User: How can a nanobody grip a patch of small residues and exposed backbone, with charged side chains around its rim? The target is a tetratricopeptide repeat protein from Bradyrhizobium.

Target: MDPNLVIARHWSGWSQLWLGRGDAAVEQFSIALRLNPLHPHGICNALTGLAYAYFLAGRNEDALSCAAAAIRLIPIFPPAQFILAACHAASGRVEEAQRICAHAMQLFPNKRIAAYTSRMRRLDEAEMLAQALRIAGMPE

Starting nanobody: QVQLVESGGGLVRTGGSLRLSCAASGSISKILFMKWYRQAPGLQREWIATITSSGRVSYASSVEGRFTGSRENEETVYLYLNNLEPEDTAVYYCEVTSSDNGRQYWGQGTQVTVSS

Modelled complex:
């Protein structure tokens, strides 16, 4: 297995996500999981990417499942913590979203909504994610 | 006050089609997600489709390819039910999540009955 091919799949997945190509992002992250199923950081990155892609697709339970799995592997990974909070917010579990976000903000006090939305090329998707993070209590 | 009204249910034969609608009224300023669920007698409520604020529609595998969701406007969505089977018999519910505060609102439901 060429490790550069696995890294390229992760990078392509995030690039596709930022371009608003959520289905292509899911494909790339899924390939990354198959190519290197035993590396915890790689698995966590791919699961986190899937969570964002599924959230933007409105597949809230799939997004939540992926985010929770990523956190079980690496609890101190900021993108996974914040997408987990967004998933709870989108599912009407506002108090849970706020607890998760408050905990994540204690660990990562400099993170802001723009850290997760500013690269997104589709402004409607960026606003959807921003709205969920705002409900969770993440600062602007 | 937010009210959701589903309509379009009814009795249809196997292989038939229906169009369900969900109209939101009241003081919803913005909607994050509009979702369709169904609940058959004696079963748990099942998610079947989501229409996002970005206009994307996603489906549960049980209905993918047969059901089509669409957004008419900011307050109204449709769910087209095609190639219906007796297993699709259920009360169909619309649910919205407000983008302001994350609150969920549910409609009363509309009955779909598919006869053999």
């Amino acid at each position: 297995m060429d490790p550069n091919l696995v890294i390229a799949r992760h990078w392509s997945g995030w690039s596709q996500l930022w371009l608003g190509r959520g289905d292509a992002a899911v494909e790339q992250f899924s390939i990354a999981l198959r190519l290197n199923p035993l590396h915890p950081h790689g698995i966590c990155n791919a699961l986190t990417g899937l969570a964002y892609a599924y959230f933007l697709a409105g597949r809230n339970e799939d997004a939540l499942s992926c985010a929770a799995a990523a956190i079980r592997l690496i609890p101190i990974f900021p993108p996974a913590q914040f997408i987990l909070a967004a998933c709870h917010a989108a599912s009407g579990r506002v108090e849970e979203a706020q607890r998760i976000c408050a905990h994540a903000m204690q660990l990562f006090p400099n993170k802001r909504i723009a850290a997760y939305t500013s690269r997104m090329r589709r402004l409607d998707e960026a606003e959807m994610l921003a709205q969920a993070l705002r409900i969770a209590g993440m600062p602007e | 006050q937010v009210q959701l009204v589903e309509s379009g249910g009814g009795l249809v034969r196997t292989g038939g089609s229906l169009r369900l609608s969900c109209a939101a009224s009241g003081s919803i300023s913005k909607i994050l997600f509009m979702k369709w669920y169904r609940q058959a007698p004696g079963l748990q409520r099942e998610w079947i489709a989501t229409i996002t604020s970005s206009g994307r529609v996603s489906y549960a595998s049980s209905v993918e390819g047969r059901f089509t969701g669409s957004r008419e406007n900011e307050e109204t969505v449709y769910l087209y039910l095609n190639n219906l089977e007796p297993e699709d018999t259920a009360v169909y519910y619309c649910e919205v999540t407000s983008s302001d505060n994350g609150r969920q609102y549910w409609g009363q439901g509309t009955q779909v009955t598919v006869s053999s």

Expert: It has to cover nonpolar surface while satisfying the polar groups it buries. All structures and binding changes here come from computation, not from experiments. Numbering is sequential along each chain, with no antibody scheme.

Initially, binder Leu32 and Phe33 rest on target Ala90 and Met128, while binder Thr50, Ser58 and Thr97 hydrogen-bond to the target's backbone. Each step mutates the template, the best nanobody so far.

User: What happens with Arg56 to Leu and Ser99 to His?

Expert: Predicted binding is sharply reduced. In the template, Arg56 in CDR2 forms a salt bridge with target Asp23, and Ser99 in CDR3 touches target Gln131. Leucine cannot supply that charge pair, a plausible cause, but the variant has no reliable pose and either mutation could be responsible.

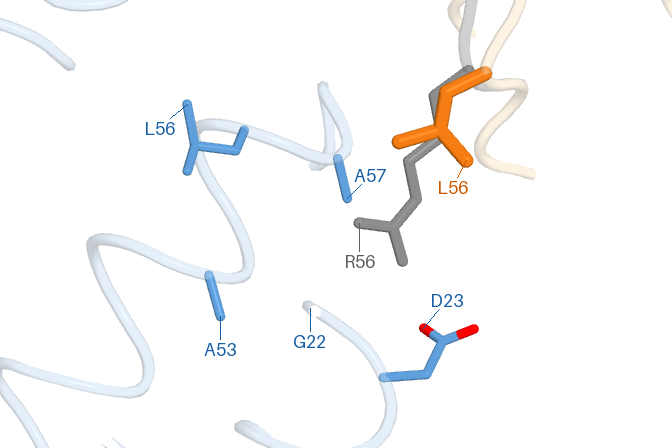
Arg56 to Leu overlaid on the template's pose, with the old side chain gray, the new one orange, and target residues, including Asp23 and Ala57, blue. Each close-up shows one of several predicted models, with close polar atoms joined by dashes; the description keeps to bonds found in a majority of the models.

User: And Gln104 to Leu?

Expert: This improves predicted binding and becomes the template. The CDR3 glutamine lies against target Ser91 and Gly92, hydrogen-bonding to the former's backbone. Leucine loses the bond but keeps the packing, suggesting that nonpolar coverage matters more here.

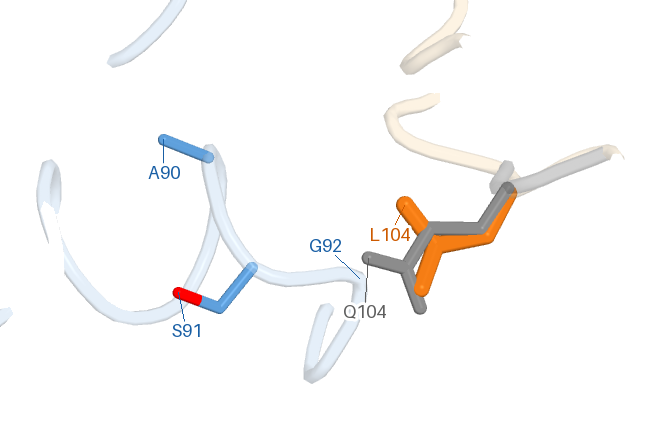
Gln104 to Leu beside target Ala90, Ser91 and Gly92.

User: What about Ser54 to Trp with Ser99 to Thr?

Expert: The pair greatly reduces predicted binding. The template's Ser54, in CDR2, touches target Asp124 and makes a backbone hydrogen bond to target Arg122. Tryptophan may be too bulky there, although threonine also adds a branch near target Gln131. The new contacts are too uncertain to tell.

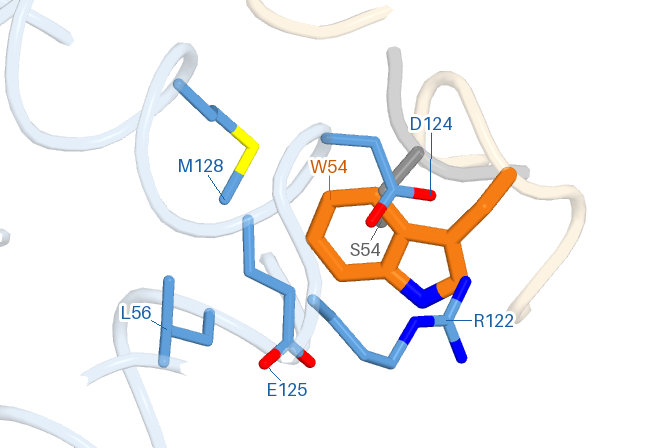
Ser54 to Trp near target Arg122, Asp124 and Glu125.

User: How does Thr52 to Ile fare?

Expert: Predicted binding is strongly reduced. Both side chains touch target Met128, but the rest of CDR2 changes partners. Binder Ser54 gains a hydrogen bond to target Asp124, while binder Arg56 leaves target Asp23 and Ala57 for target Arg122. Trading a salt bridge for neighbouring positive charges probably explains the loss.

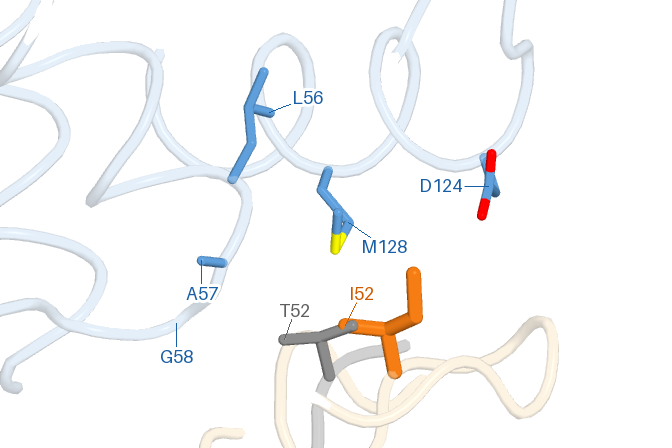
Thr52 to Ile near target Ala57, Asp124 and Met128.

User: And Ser54 to Asp?

Expert: There is a large reduction in predicted binding, and no dependable pose. A negative charge replaces neutral serine near target Asp124 and Glu125, so repulsion is plausible. Together with the tryptophan result, this suggests a preference for something small and uncharged.

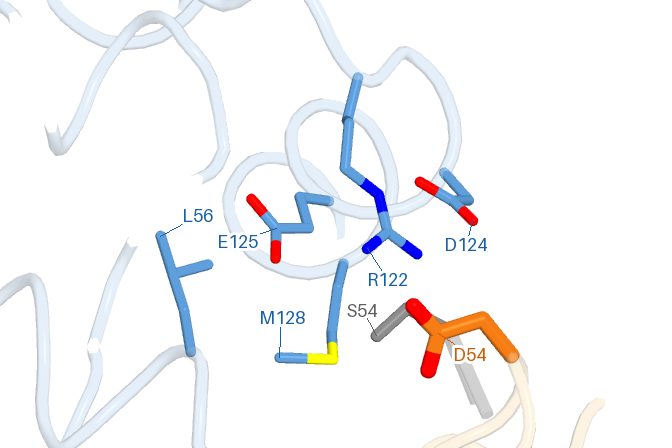
Ser54 to Asp overlaid on the template's pose near target Arg122, Asp124 and Glu125.

User: What does Gly102 to Asn do?

Expert: It reduces predicted binding severely. This CDR3 glycine grazes target Ala89, Gly92, Val94 and Ile135. The variant cannot be placed with confidence, but a side chain may crowd that surface or disfavor a turn that glycine allows.

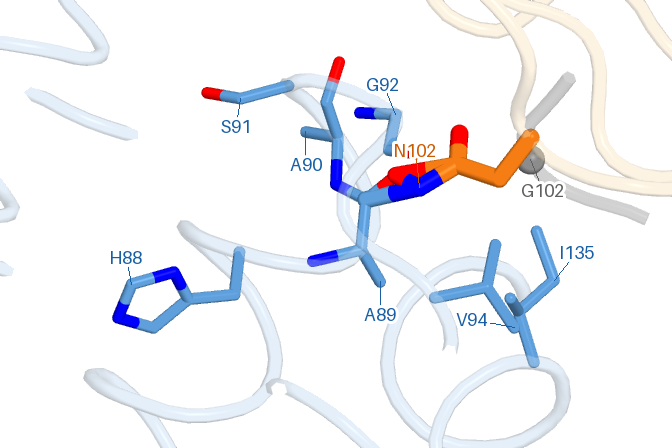
Gly102 to Asn near target Ala89, Gly92, Val94 and Ile135.

User: Suppose we combine Ser58 to His and Asn101 to Ile?

Expert: Predicted binding is much reduced. In CDR2, Ser58 hydrogen-bonds to the backbone of target Ala57 and touches target Arg59, while Asn101 in CDR3 only brushes target Val94 and Ile135. Histidine may be too large to preserve the bond, though paired mutations and an uncertain pose leave the cause open.

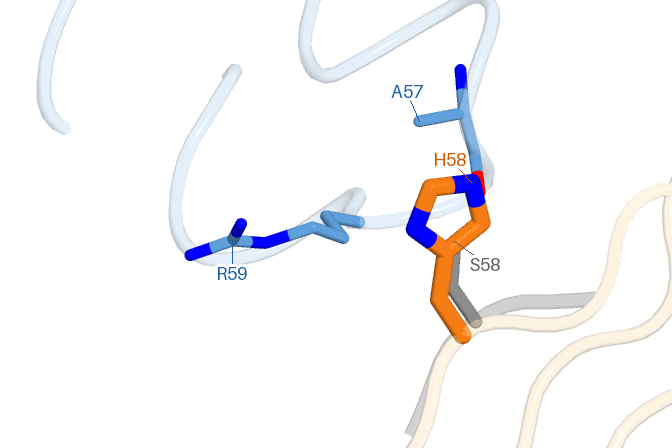
Ser58 to His beside target Ala57 and Arg59.

User: What about Ser99 to Gly?

Expert: Predicted binding is improved, and the template takes on Gly99. Serine presses against target Gln131, whereas glycine only skims it and target Ile135. Removing the side chain may relieve crowding or let CDR3 bend more comfortably.

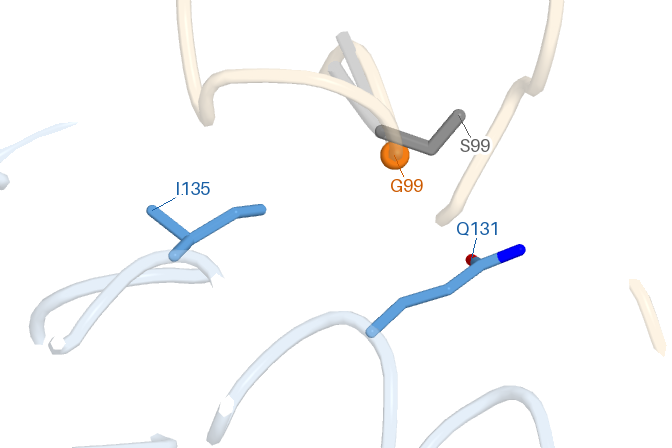
Ser99 to Gly near target Gln131 and Ile135.

User: And Asp100 to Ser?

Expert: This step leaves predicted binding essentially unchanged, so the template keeps Asp100. Either residue makes only glancing contact with target Ile135, and the charge at this CDR3 position seems to matter little.

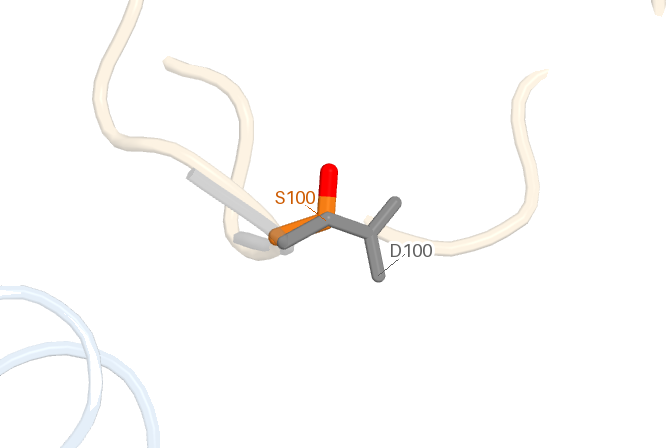
Asp100 to Ser, with no target residue close enough to be drawn.

User: How about Arg56 to Glu with Leu104 to Met?

Expert: Together they reduce predicted binding steeply, leaving no trustworthy pose. Glutamate would face target Asp23 with a like charge where arginine forms a salt bridge. That seems likelier to hurt than methionine replacing leucine over target Ser91 and Gly92, but neither mutation is tested alone.

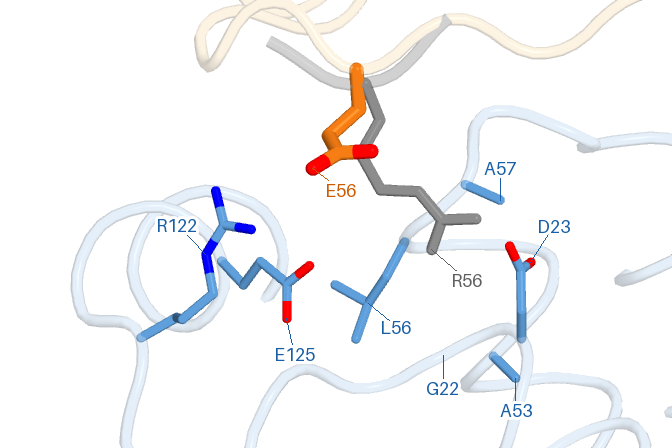
Arg56 to Glu overlaid on the template's pose near target Asp23 and Ala57.

User: What comes of Leu32 to Phe?

Expert: Predicted binding is greatly reduced. The CDR1 ring keeps leucine's contacts with target Ala90 and Met128 and reaches target Gln131 and Ala132, while binder Gly99 gains a backbone hydrogen bond to that glutamine. However, binder Phe33 loses target Phe55, and binder Ser54 loses its bond to target Arg122. The extra bulk may shift the nanobody out of a better fit.

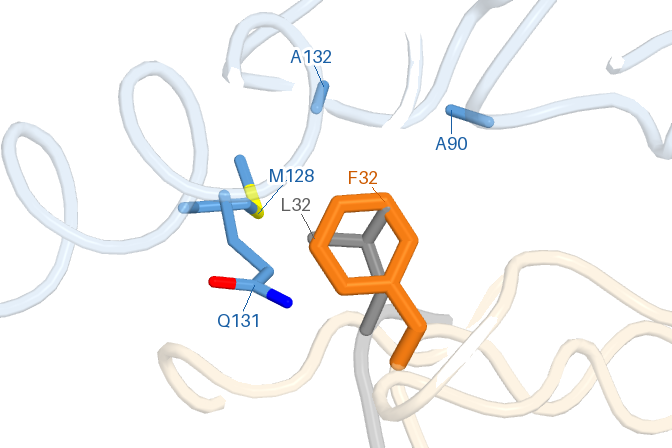
Leu32 to Phe among target Ala90, Met128, Gln131 and Ala132.

User: And Thr50 to Leu with Ser58 to Val?

Expert: The result is a large reduction in predicted binding. In the template, these CDR2 residues hydrogen-bond to the backbone of target Gly58 and Ala57, respectively. Side chains without hydroxyls could leave that backbone unsatisfied, although the variant's pose is unresolved and the two effects cannot be separated.

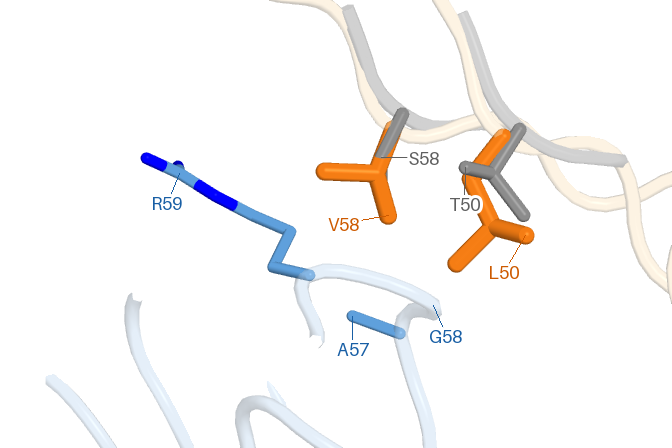
Thr50 to Leu and Ser58 to Val overlaid on the template's pose beside target Ala57, Gly58 and Arg59.

User: What happens with Met34 to Thr and Asn101 to Thr?

Expert: They improve predicted binding, and both enter the template. Position 34 in CDR1 has no consistent target contact before or after, and binder Thr101 brushes target Val94 and Ile135 just as asparagine does. The contacts do not explain the gain, and neither mutation can be credited alone.

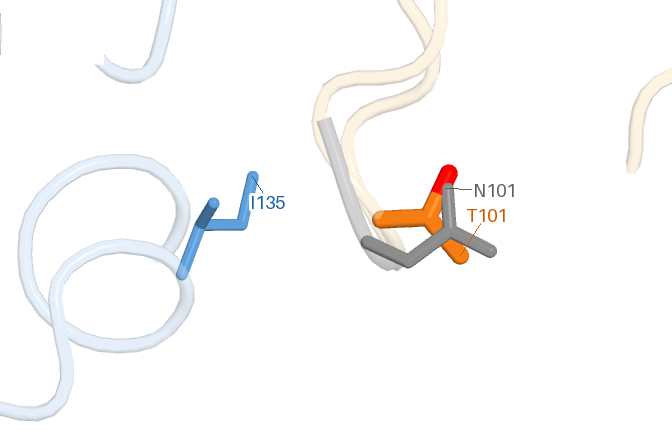
Asn101 to Thr near target Ile135.

User: How do Ser53 to Ala and Gly99 to Val fare?

Expert: Predicted binding is sharply reduced. Light touches become firmer packing, with Ala53 of CDR2 on target Met128 and Val99 of CDR3 on target Gln131, but binder Ser54 loses its backbone bond to target Arg122. Renewed crowding at position 99 would fit the earlier steps, though alanine may contribute.

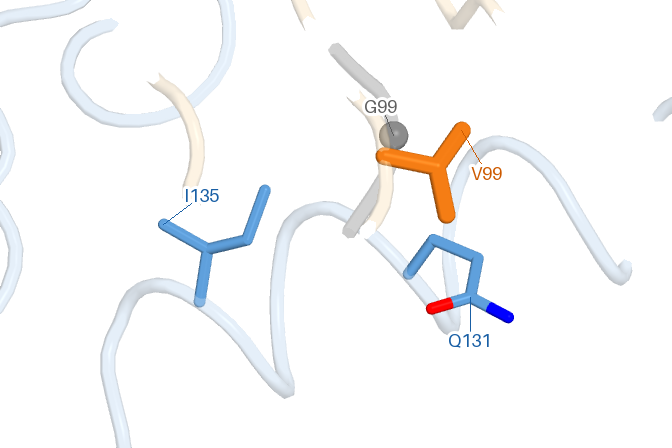
Gly99 to Val near target Gln131 and Ile135.

User: And Gly102 to Leu?

Expert: It heavily reduces predicted binding. Glycine's light contacts around target Ala89 and Val94 give way to an uncertain pose. Since polar asparagine and nonpolar leucine both fare badly, the constraint is probably space or backbone shape.

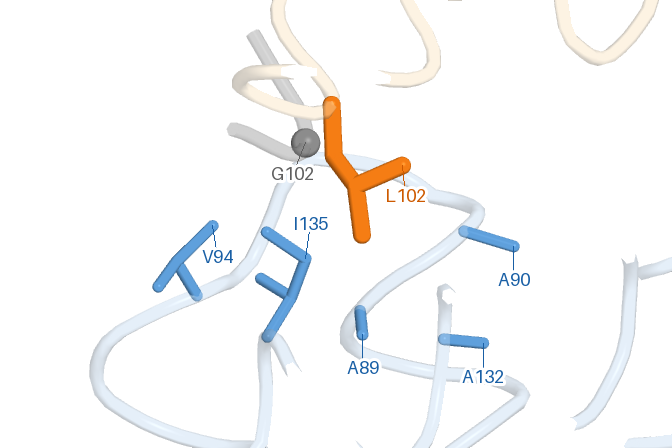
Gly102 to Leu near target Ala89, Val94 and Ile135.

User: Which design is best overall?

Expert: The template carrying Met34 to Thr, Ser99 to Gly, Asn101 to Thr and Gln104 to Leu. Its predicted binding is greatly improved over the start, and its interface is modelled with confidence.

Final nanobody: QVQLVESGGGLVRTGGSLRLSCAASGSISKILFTKWYRQAPGLQREWIATITSSGRVSYASSVEGRFTGSRENEETVYLYLNNLEPEDTAVYYCEVTSGDTGRLYWGQGTQVTVSS

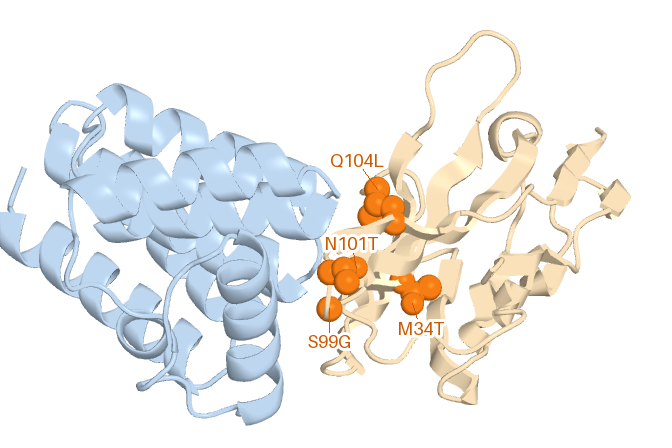
The final complex, with the target pale blue, the binder pale orange, and side chains that differ from the start as orange spheres.

User: So what does this target want from a binder?

Expert: The predictions favor a nonpolar centre, with binder Leu32 and Phe33 over target Ala90 and Met128, and binder Leu104 over target Ser91 and Gly92. Small hydroxyl-bearing residues, binder Thr50, Ser58 and Thr97, meet the target's exposed backbone. At the rim, binder Arg56 pairs with target Asp23, and framework Trp47 leans on target Arg59.

They also favor keeping the binder compact, with threonine at 52, serine at 54 and glycine at 99 and 102. They argue against negative charge at 54, against extra bulk at 32, 52 or 102 even when it adds contacts, and, less certainly, against removing the positive charge at 56 or the hydroxyls at 50 and 58.